The target is the regulatory protein BlaI from Roseburia.

Target sequence: MKNIELSACEEMIMTIIWNNEAELDLAAVMTQTNERYHTAWKPQTVSTFLARAKKKGFLASYQKGRYSYYQPLVSKEEYRKMKLLALLTQFYDNDREAMKKDIMA

Starting nanobody (VHH), numbered sequentially along the chain: EVQLVESGGGLVQPGGSLRLSCVGSGRISDFRYTGWYRQAPGQEPEFLARILSSGRTFYADSVKGRFTISRDLAKSTVYLQMDYLKPEDTAVYYCNAGEYGGAAEAWGQGTQVTVSS

The two are predicted to dock like this:
């Protein structure tokens, strides 16, 4: 067993969702992701990444009228801590002081 | 540091039911959430259900209406009730939990569920 991780593309759409207090539908996620990251993703591409994030347990969707809206199941703060621990384990051999030194440099 | 142990898997016919249990070596109240995933051979893990410390629940679309997550805090146990089982539900089922103050998830070893006629 190993921890479930988001891909780089999935992290991009999750970042858009986390930074928005308002509910976002697919079109809003697509538009804001393309603007922030200078991509030209189509709705099918964004839908694929949203579905993967849902399957991984980071995101849920719900229906509001004709459109699906997205809600994170893991907070941005929780995800940041997961990533920091992964870096600490993989690249610092659990040496927190070494990691702190790199951050403070 | 916390160990999770799943049980309740087995062989069941299509349309049948099973209840999976996940017992923690510590207190489940020490986690922000507990949940269930499954993994079939050659597939990536699939999220099924989650229950937060508040008691709120979330379900994957693929199991909504058929699976129910619940818990018994006194027994440090989380349950997954699985109804109307299909051959496509055949997988190893894992429970997990997210710890307070850390990013690491605790995972169980898994319990096999096989749905076949």
């Amino acid at each position: 067993m190993k921890n479930i991780e988001l891909s780089a593309c999935e992290e991009m759409i999750m970042t858009i969702i986390w930074n928005n207090e308002a509910e976002l539908d697919l079109a809003a996620v697509m538009t804001q992701t393309n603007e922030r990251y200078h991509t030209a993703w189509k709705p099918q591409t964004v839908s694929t990444f949203l579905a993967r994030a849902k399957k991984k347990g980071f995101l849920a969707s719900y229906q509001k009228g004709r459109y699906s809206y997205y809600q994170p199941l893991v907070s941005k703060e929780e995800y940041r801590k997961m990533k920091l621990l992964a870096l600490l384990t993989q690249f610092y051999d659990n040496d927190r002081e070494a990691m702190k030194k790199d951050i403070m440099a | 540091e916390v160990q999770l142990v799943e049980s309740g898997g087995g062989l069941v016919q299509p349309g049948g039911s099973l209840r999976l249990s996940c017992v923690g070596s510590g207190r489940i109240s020490d986690f922000r959430y507990t949940g269930w995933y499954r993994q079939a051979p050659g597939q990536e893990p699939e999220f099924l259900a989650r229950i937060l410390s508040s008691g709120r629940t979330f379900y994957a679309d693929s199991v909504k209406g058929r699976f129910t997550i619940s818990r018994d805090l006194a027994k440090s146990t989380v349950y997954l009730q699985m109804d109307y089982l299909k051959p496509e539900d055949t997988a190893v089922y894992y429970c997990n939990a997210g710890e307070y103050g850390g990013a690491a998830e605790a995972w169980g070893q898994g319990t096999q569920v096989t749905v076949s006629s």

All structures and binding effects described here were computed, not measured, however plausible they seem.

## Design 1: R50T/A103V

The binder with R50T/A103V was predicted to be a far weaker hit than the starting nanobody, which remained the template. In the template, Arg50 of CDR2 hydrogen-bonded to the backbone of target Gly57, and Ala103 of CDR3 lay against target Met82 and Leu85. The variant could not be placed reliably, and the effects of its two substitutions could not be separated.

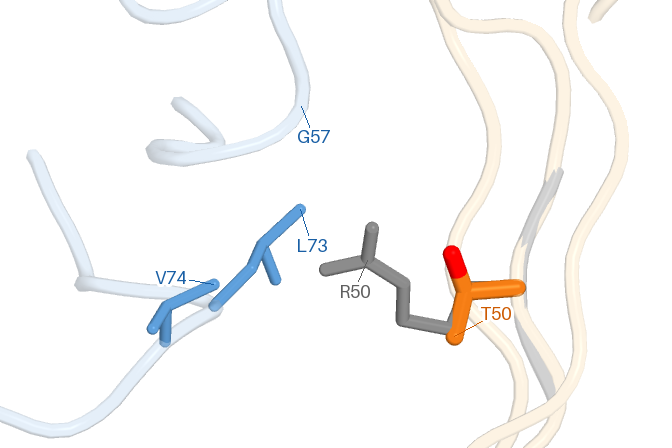
R50T laid onto the template's pose, with the old side chain gray, the new one orange, and target Gly57, Leu73 and Val74 blue. Dashes in these pictures mark polar contacts in a single prediction; the text goes by what most predictions agree on, which may be fewer bonds.

## Design 2: R32W/A103L

Introduced into the binder, R32W/A103L compromised the predicted affinity. Arg32 of CDR1 had formed a salt bridge with target Glu78, which tryptophan cannot do, while leucine added bulk where Ala103 had met target Met82 and Leu85. Either change may have hurt, but no trustworthy pose emerged.

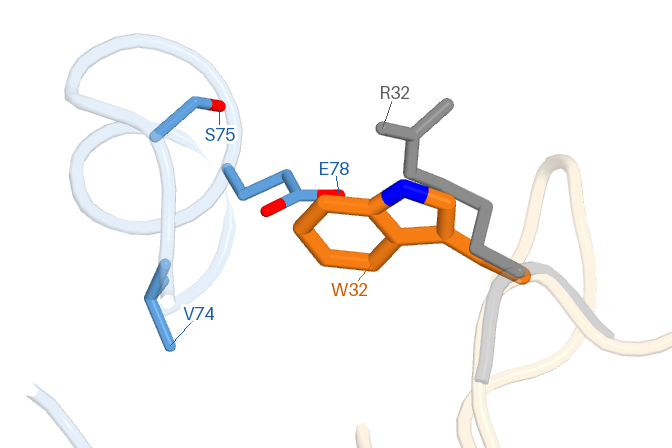
R32W laid onto the template's pose, near target Val74, Ser75 and Glu78.

## Design 3: R32K

R32K was expected to strengthen the complex, and this design became the template. Lys32 kept the salt bridge with target Glu78, though not arginine's packing against it. Lysine's compact charged group may have suited the site better, but the contacts alone did not explain the gain.

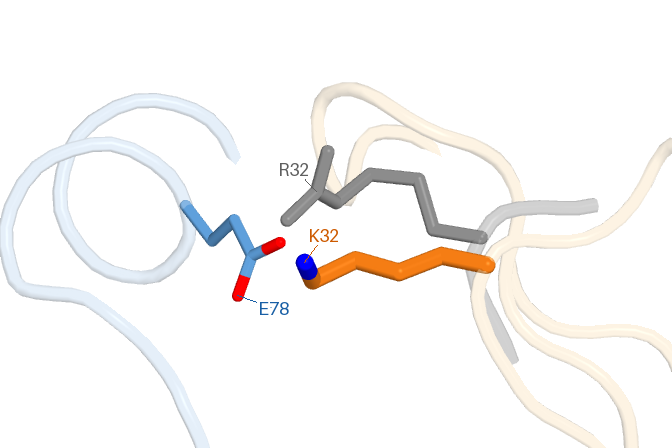
R32K beside target Glu78.

## Design 4: R50Y/F58K

The R50Y/F58K form performed far worse than the template in the predictions. Tyrosine replaced the arginine that bonded to target Gly57, and a charged lysine replaced the CDR2 ring resting on target Leu73. Lysine is generally a poor partner for such a hydrophobic surface, but with two changes and no dependable pose, the cause stayed open.

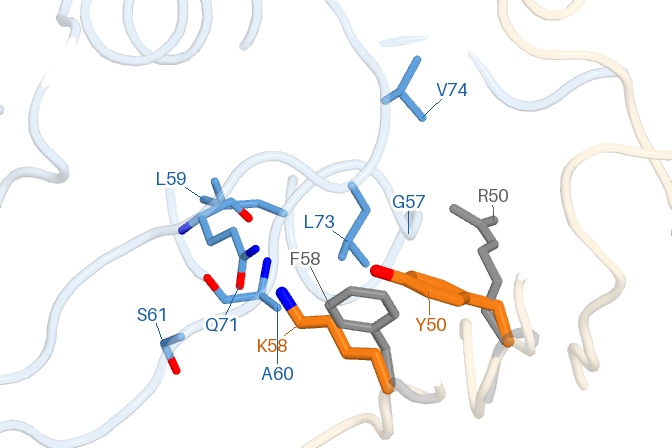
R50Y/F58K laid onto the template's pose, near target Gly57, Gln71 and Leu73.

## Design 5: G102P

G102P brought a gain in predicted affinity and was carried forward. Gly102 of CDR3 had only grazed target Glu78 and Met82, whereas Pro102 nestled against target Ile4, Gly57 and Phe58. Binder Tyr33 also gained packing and a hydrogen bond with target Glu78. Proline restricts the backbone and offers a nonpolar ring, so it may have both shaped the loop and filled a hydrophobic site.

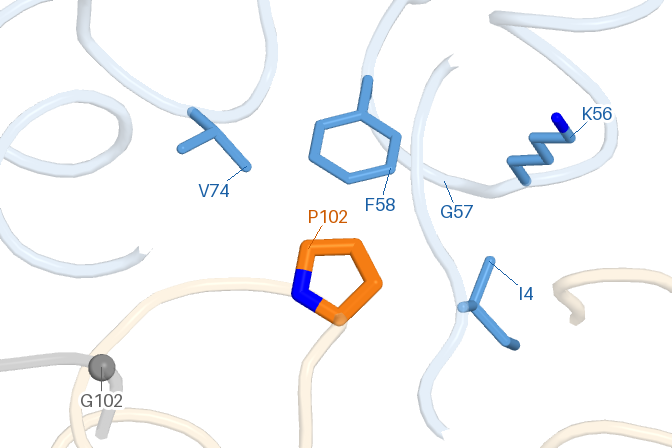
G102P near target Ile4, Gly57 and Phe58, with the old binder laid onto the new pose.

## Design 6: S54D/E105S

S54D/E105S left the nanobody a stronger predicted binder, and both substitutions joined the template. Position 54 in CDR2 had no lasting target contact before or after. In CDR3, Glu105 had none either, but Ser105 hydrogen-bonded through its backbone to target Asn3. A smaller residue may have let the loop settle closer, although neither substitution was tested alone.

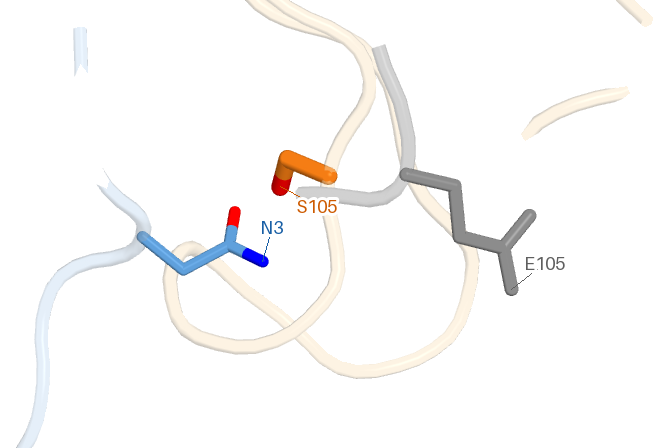
E105S beside target Asn3.

## Design 7: P102R/S105L

The binder with P102R/S105L was modelled as a much weaker hit than the template. There, Pro102 packed against target Ile4 and Phe58 and shared a backbone-to-backbone hydrogen bond with Ile4. Arg102 found no stable partner, and binder Tyr33 and Tyr100 lost packing on the target helix bearing Glu78. Leu105 kept the backbone bond to target Asn3, making position 102 the likelier cause.

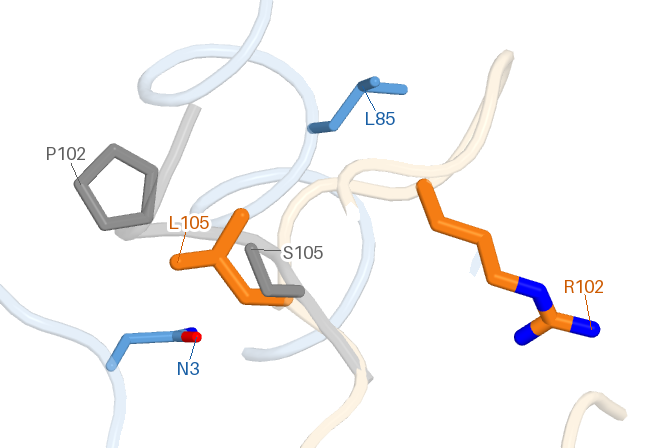
P102R/S105L near target Asn3 and Leu85, with the old binder laid onto the new pose.

## Design 8: S105Y

Introducing S105Y lowered the computed affinity. The backbone bond from position 105 to target Asn3 disappeared, as did the contacts of binder Tyr33 with target Glu78. The aromatic ring perhaps shifted the loop, since even a backbone bond requires room for the attached side chain.

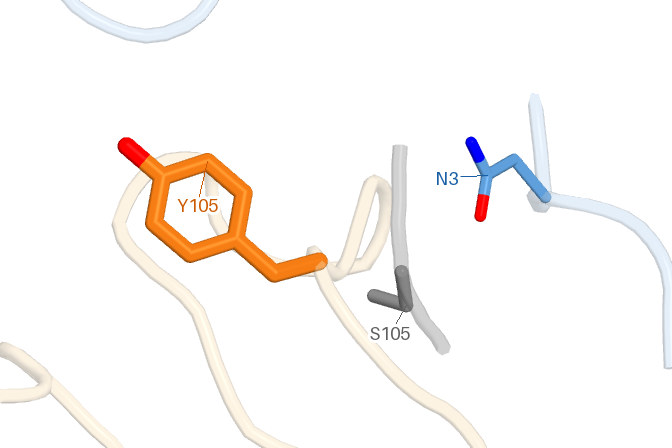
S105Y beside target Asn3.

## Design 9: Y100R/A103G

Y100R/A103G was expected to leave the complex about as strong as before, and it was not adopted. Tyr100 of CDR3 had stretched across target Glu78, Lys81, Met82 and Leu85, and Arg100 still reached Lys81 and Met82. Gly103 gave up alanine's contact with target Met82 but preserved its backbone bonds to target Asn3 and Ile4. Arginine's long side chain may have stood in for the ring.

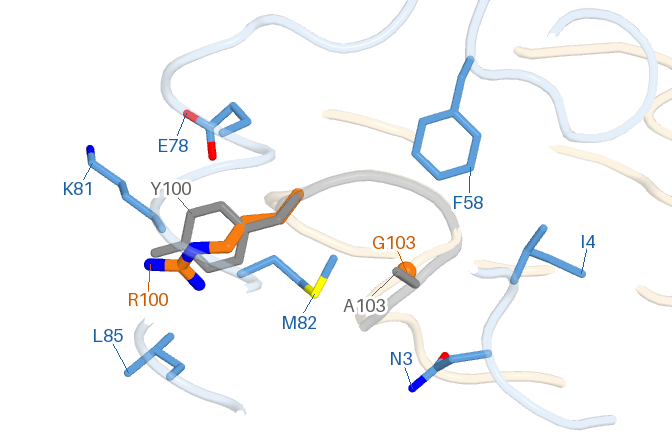
Y100R/A103G among target Asn3, Ile4, Lys81 and Met82.

## Design 10: K32V/P102G

Against the target, the K32V/P102G form was predicted to perform far worse than the template. Val32 lost the salt bridge to target Glu78, and Gly102 merely brushed target Lys81 instead of engaging Ile4 and Phe58. Binder Tyr100 also came away from target Glu78. This design alone could not apportion the loss.

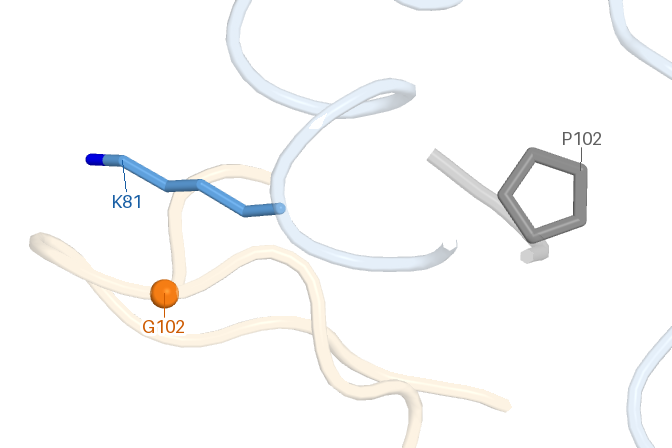
P102G near target Lys81, with the old binder laid onto the new pose.

## Design 11: P102G

P102G alone produced a large loss of predicted affinity. Glycine retained neither proline's backbone bond to target Ile4 nor its packing against Ile4 and Phe58. Binder Lys32 and Tyr100 also stopped packing against target Glu78, suggesting that proline organized the interface beyond its own site.

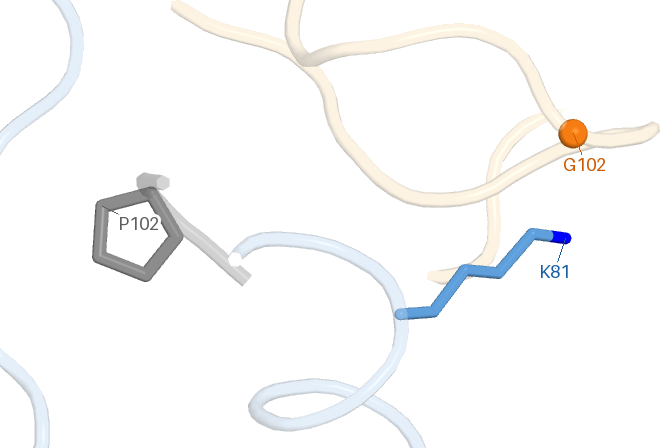
P102G and target Lys81, with the old binder laid onto the new pose.

## Design 12: K32V

K32V alone left the nanobody a far weaker binder in the model. Short, uncharged valine scarcely reached target Glu78, and no other contacts were lost, which pointed to the missing salt bridge. Each half of design 10 was thus damaging by itself.

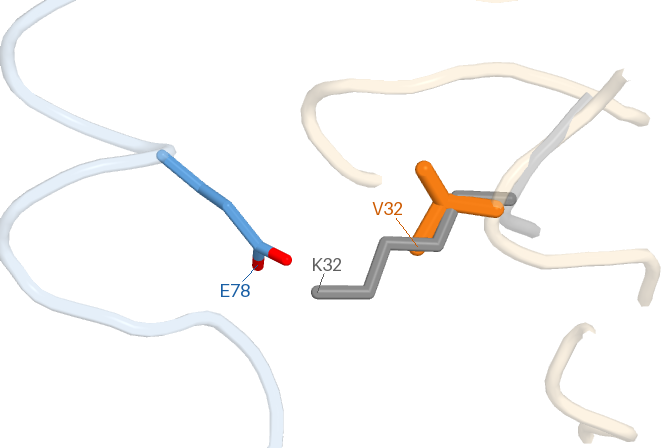
K32V beside target Glu78.

## Design 13: Y100G

With Y100G, the binder was a far weaker predicted hit than the template. Gly100 kept none of tyrosine's packing against target Glu78, Lys81, Met82 and Leu85. Removing the side chain probably uncovered this helix face and may also have loosened CDR3.

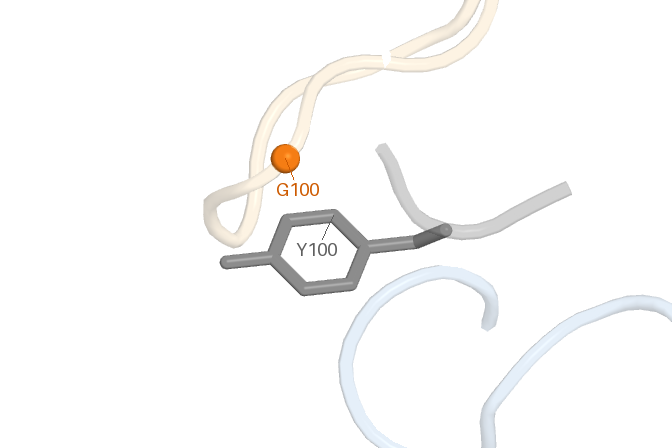
Y100G, with the old binder laid onto the new pose and no target residue close enough to draw.

## Design 14: Y33S/A104V

Introduced together, Y33S/A104V reduced the modelled affinity. Tyr33 of CDR1 had hydrogen-bonded to the backbone of target Leu73 and both bonded to and packed against target Glu78; serine did none of this. Binder Arg50 also lost target Gly57, and binder Tyr100 lost target Leu85.

Whereas Ala104 had only skimmed target Asn3 and Met82, Val104 pressed against Met82 and Leu85, and binder Phe58 picked up target Gln71. These additions apparently did not offset the losses, though neither substitution was isolated.

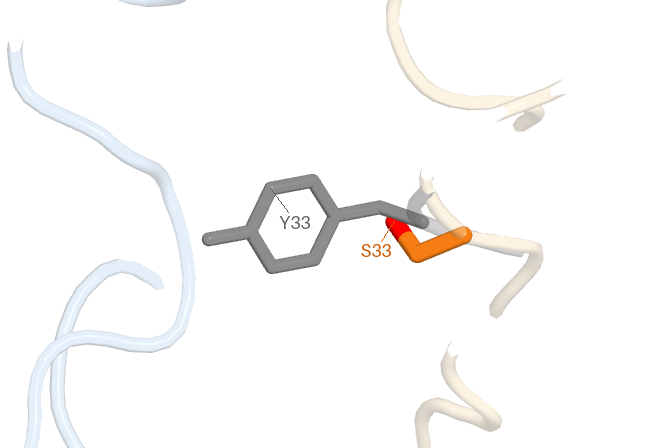
Y33S, with the old binder laid onto the new pose and no target residue close enough to draw.

## Design 15: P102G/S105E

P102G/S105E was expected to weaken the complex greatly. Gly102 traded proline's hold on target Ile4 and Phe58 for glancing contact with Met82 and Leu85, and Glu105 lost the backbone bond to target Asn3. Binder Tyr33 and Tyr100 parted from target Glu78 and Lys81, respectively. Given design 11, removing proline could have sufficed.

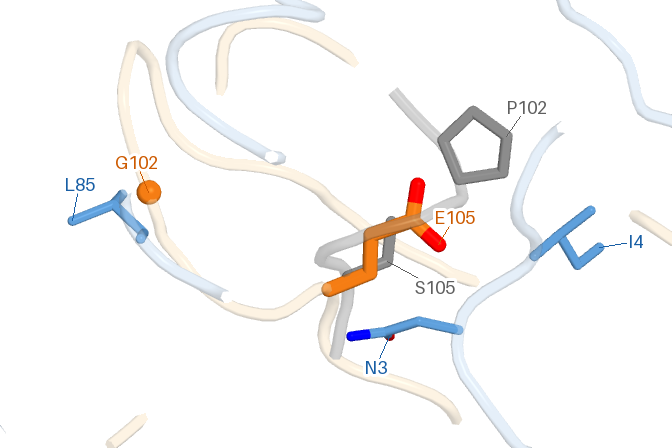
P102G/S105E near target Asn3, Ile4 and Leu85, with the old binder laid onto the new pose.

## Design 16: R50S

The R50S form was predicted to perform on a par with the template, which kept Arg50. Serine lost the bond to the backbone of target Gly57, while binder Tyr33 gained packing with target Val74, and binder Ala103 with target Phe58. That bond therefore seemed dispensable, and its loss alone was unlikely to explain designs 1 and 4.

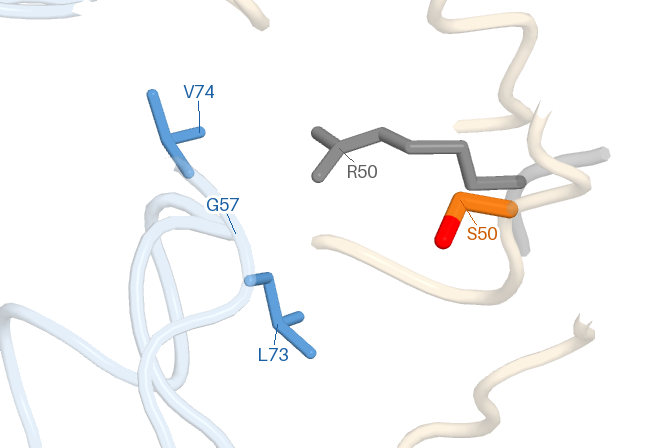
R50S near target Gly57, Leu73 and Val74.

## Design 17: Y100V

Y100V led to a loss of predicted affinity. Val100 still met target Glu78, Lys81 and Met82 but no longer reached Leu85. The penalty was milder than with glycine, consistent with a site that rewards a larger side chain.

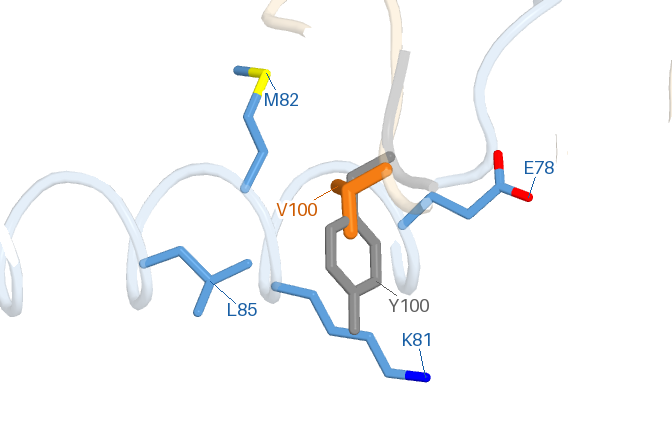
Y100V beside target Glu78, Lys81, Met82 and Leu85.

## The resulting binder

Design 6, carrying R32K/S54D/G102P/E105S, was the best overall. It was predicted to bind far better than the starting nanobody, with moderate confidence in its modelled interface.

Final sequence: EVQLVESGGGLVQPGGSLRLSCVGSGRISDFKYTGWYRQAPGQEPEFLARILSDGRTFYADSVKGRFTISRDLAKSTVYLQMDYLKPEDTAVYYCNAGEYGPAASAWGQGTQVTVSS

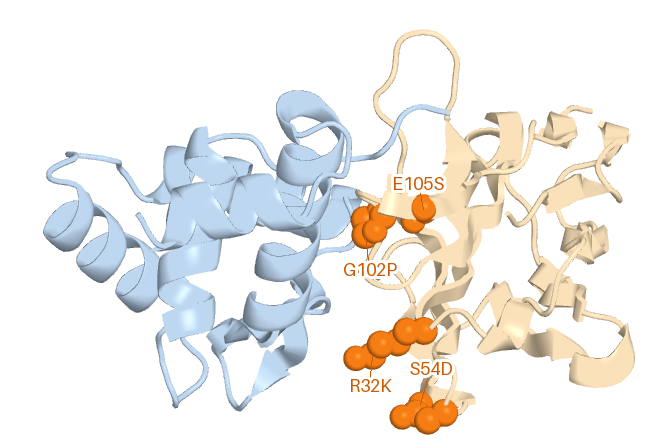
The whole final complex, with the target pale blue, the binder pale orange and the R32K/S54D/G102P/E105S side chains as orange spheres.

## What the predictions favored

In CDR1, the predictions favored a positive charge at position 32, lysine over arginine, to pair with target Glu78. Binder Tyr33 engaged the same glutamate, although it was only replaced in combination.

In CDR3, they favored proline at 102 against target Ile4 and Phe58, and a large side chain at 100 across the target helix from Glu78 to Leu85. Tyrosine served there, and arginine was tolerated alongside A103G. Small residues at 103 and 105 appeared to suit the backbone bonds to the target's N-terminal stretch.

The binder's framework supplied further contacts, never tested by substitution: Tyr37, Glu46, Phe47 and Asp61 met target residues Lys54 to Gly57, while Pro45, Tyr94 and Trp107 met the target's N terminus. Binder position 50 tolerated serine.

The clearest changes to avoid were valine at 32, glycine at 102, a small residue at 100 and tyrosine at 105. Bulkier residues at 103, arginine at 102 and lysine at 58 were also suspect, but only on the evidence of paired substitutions.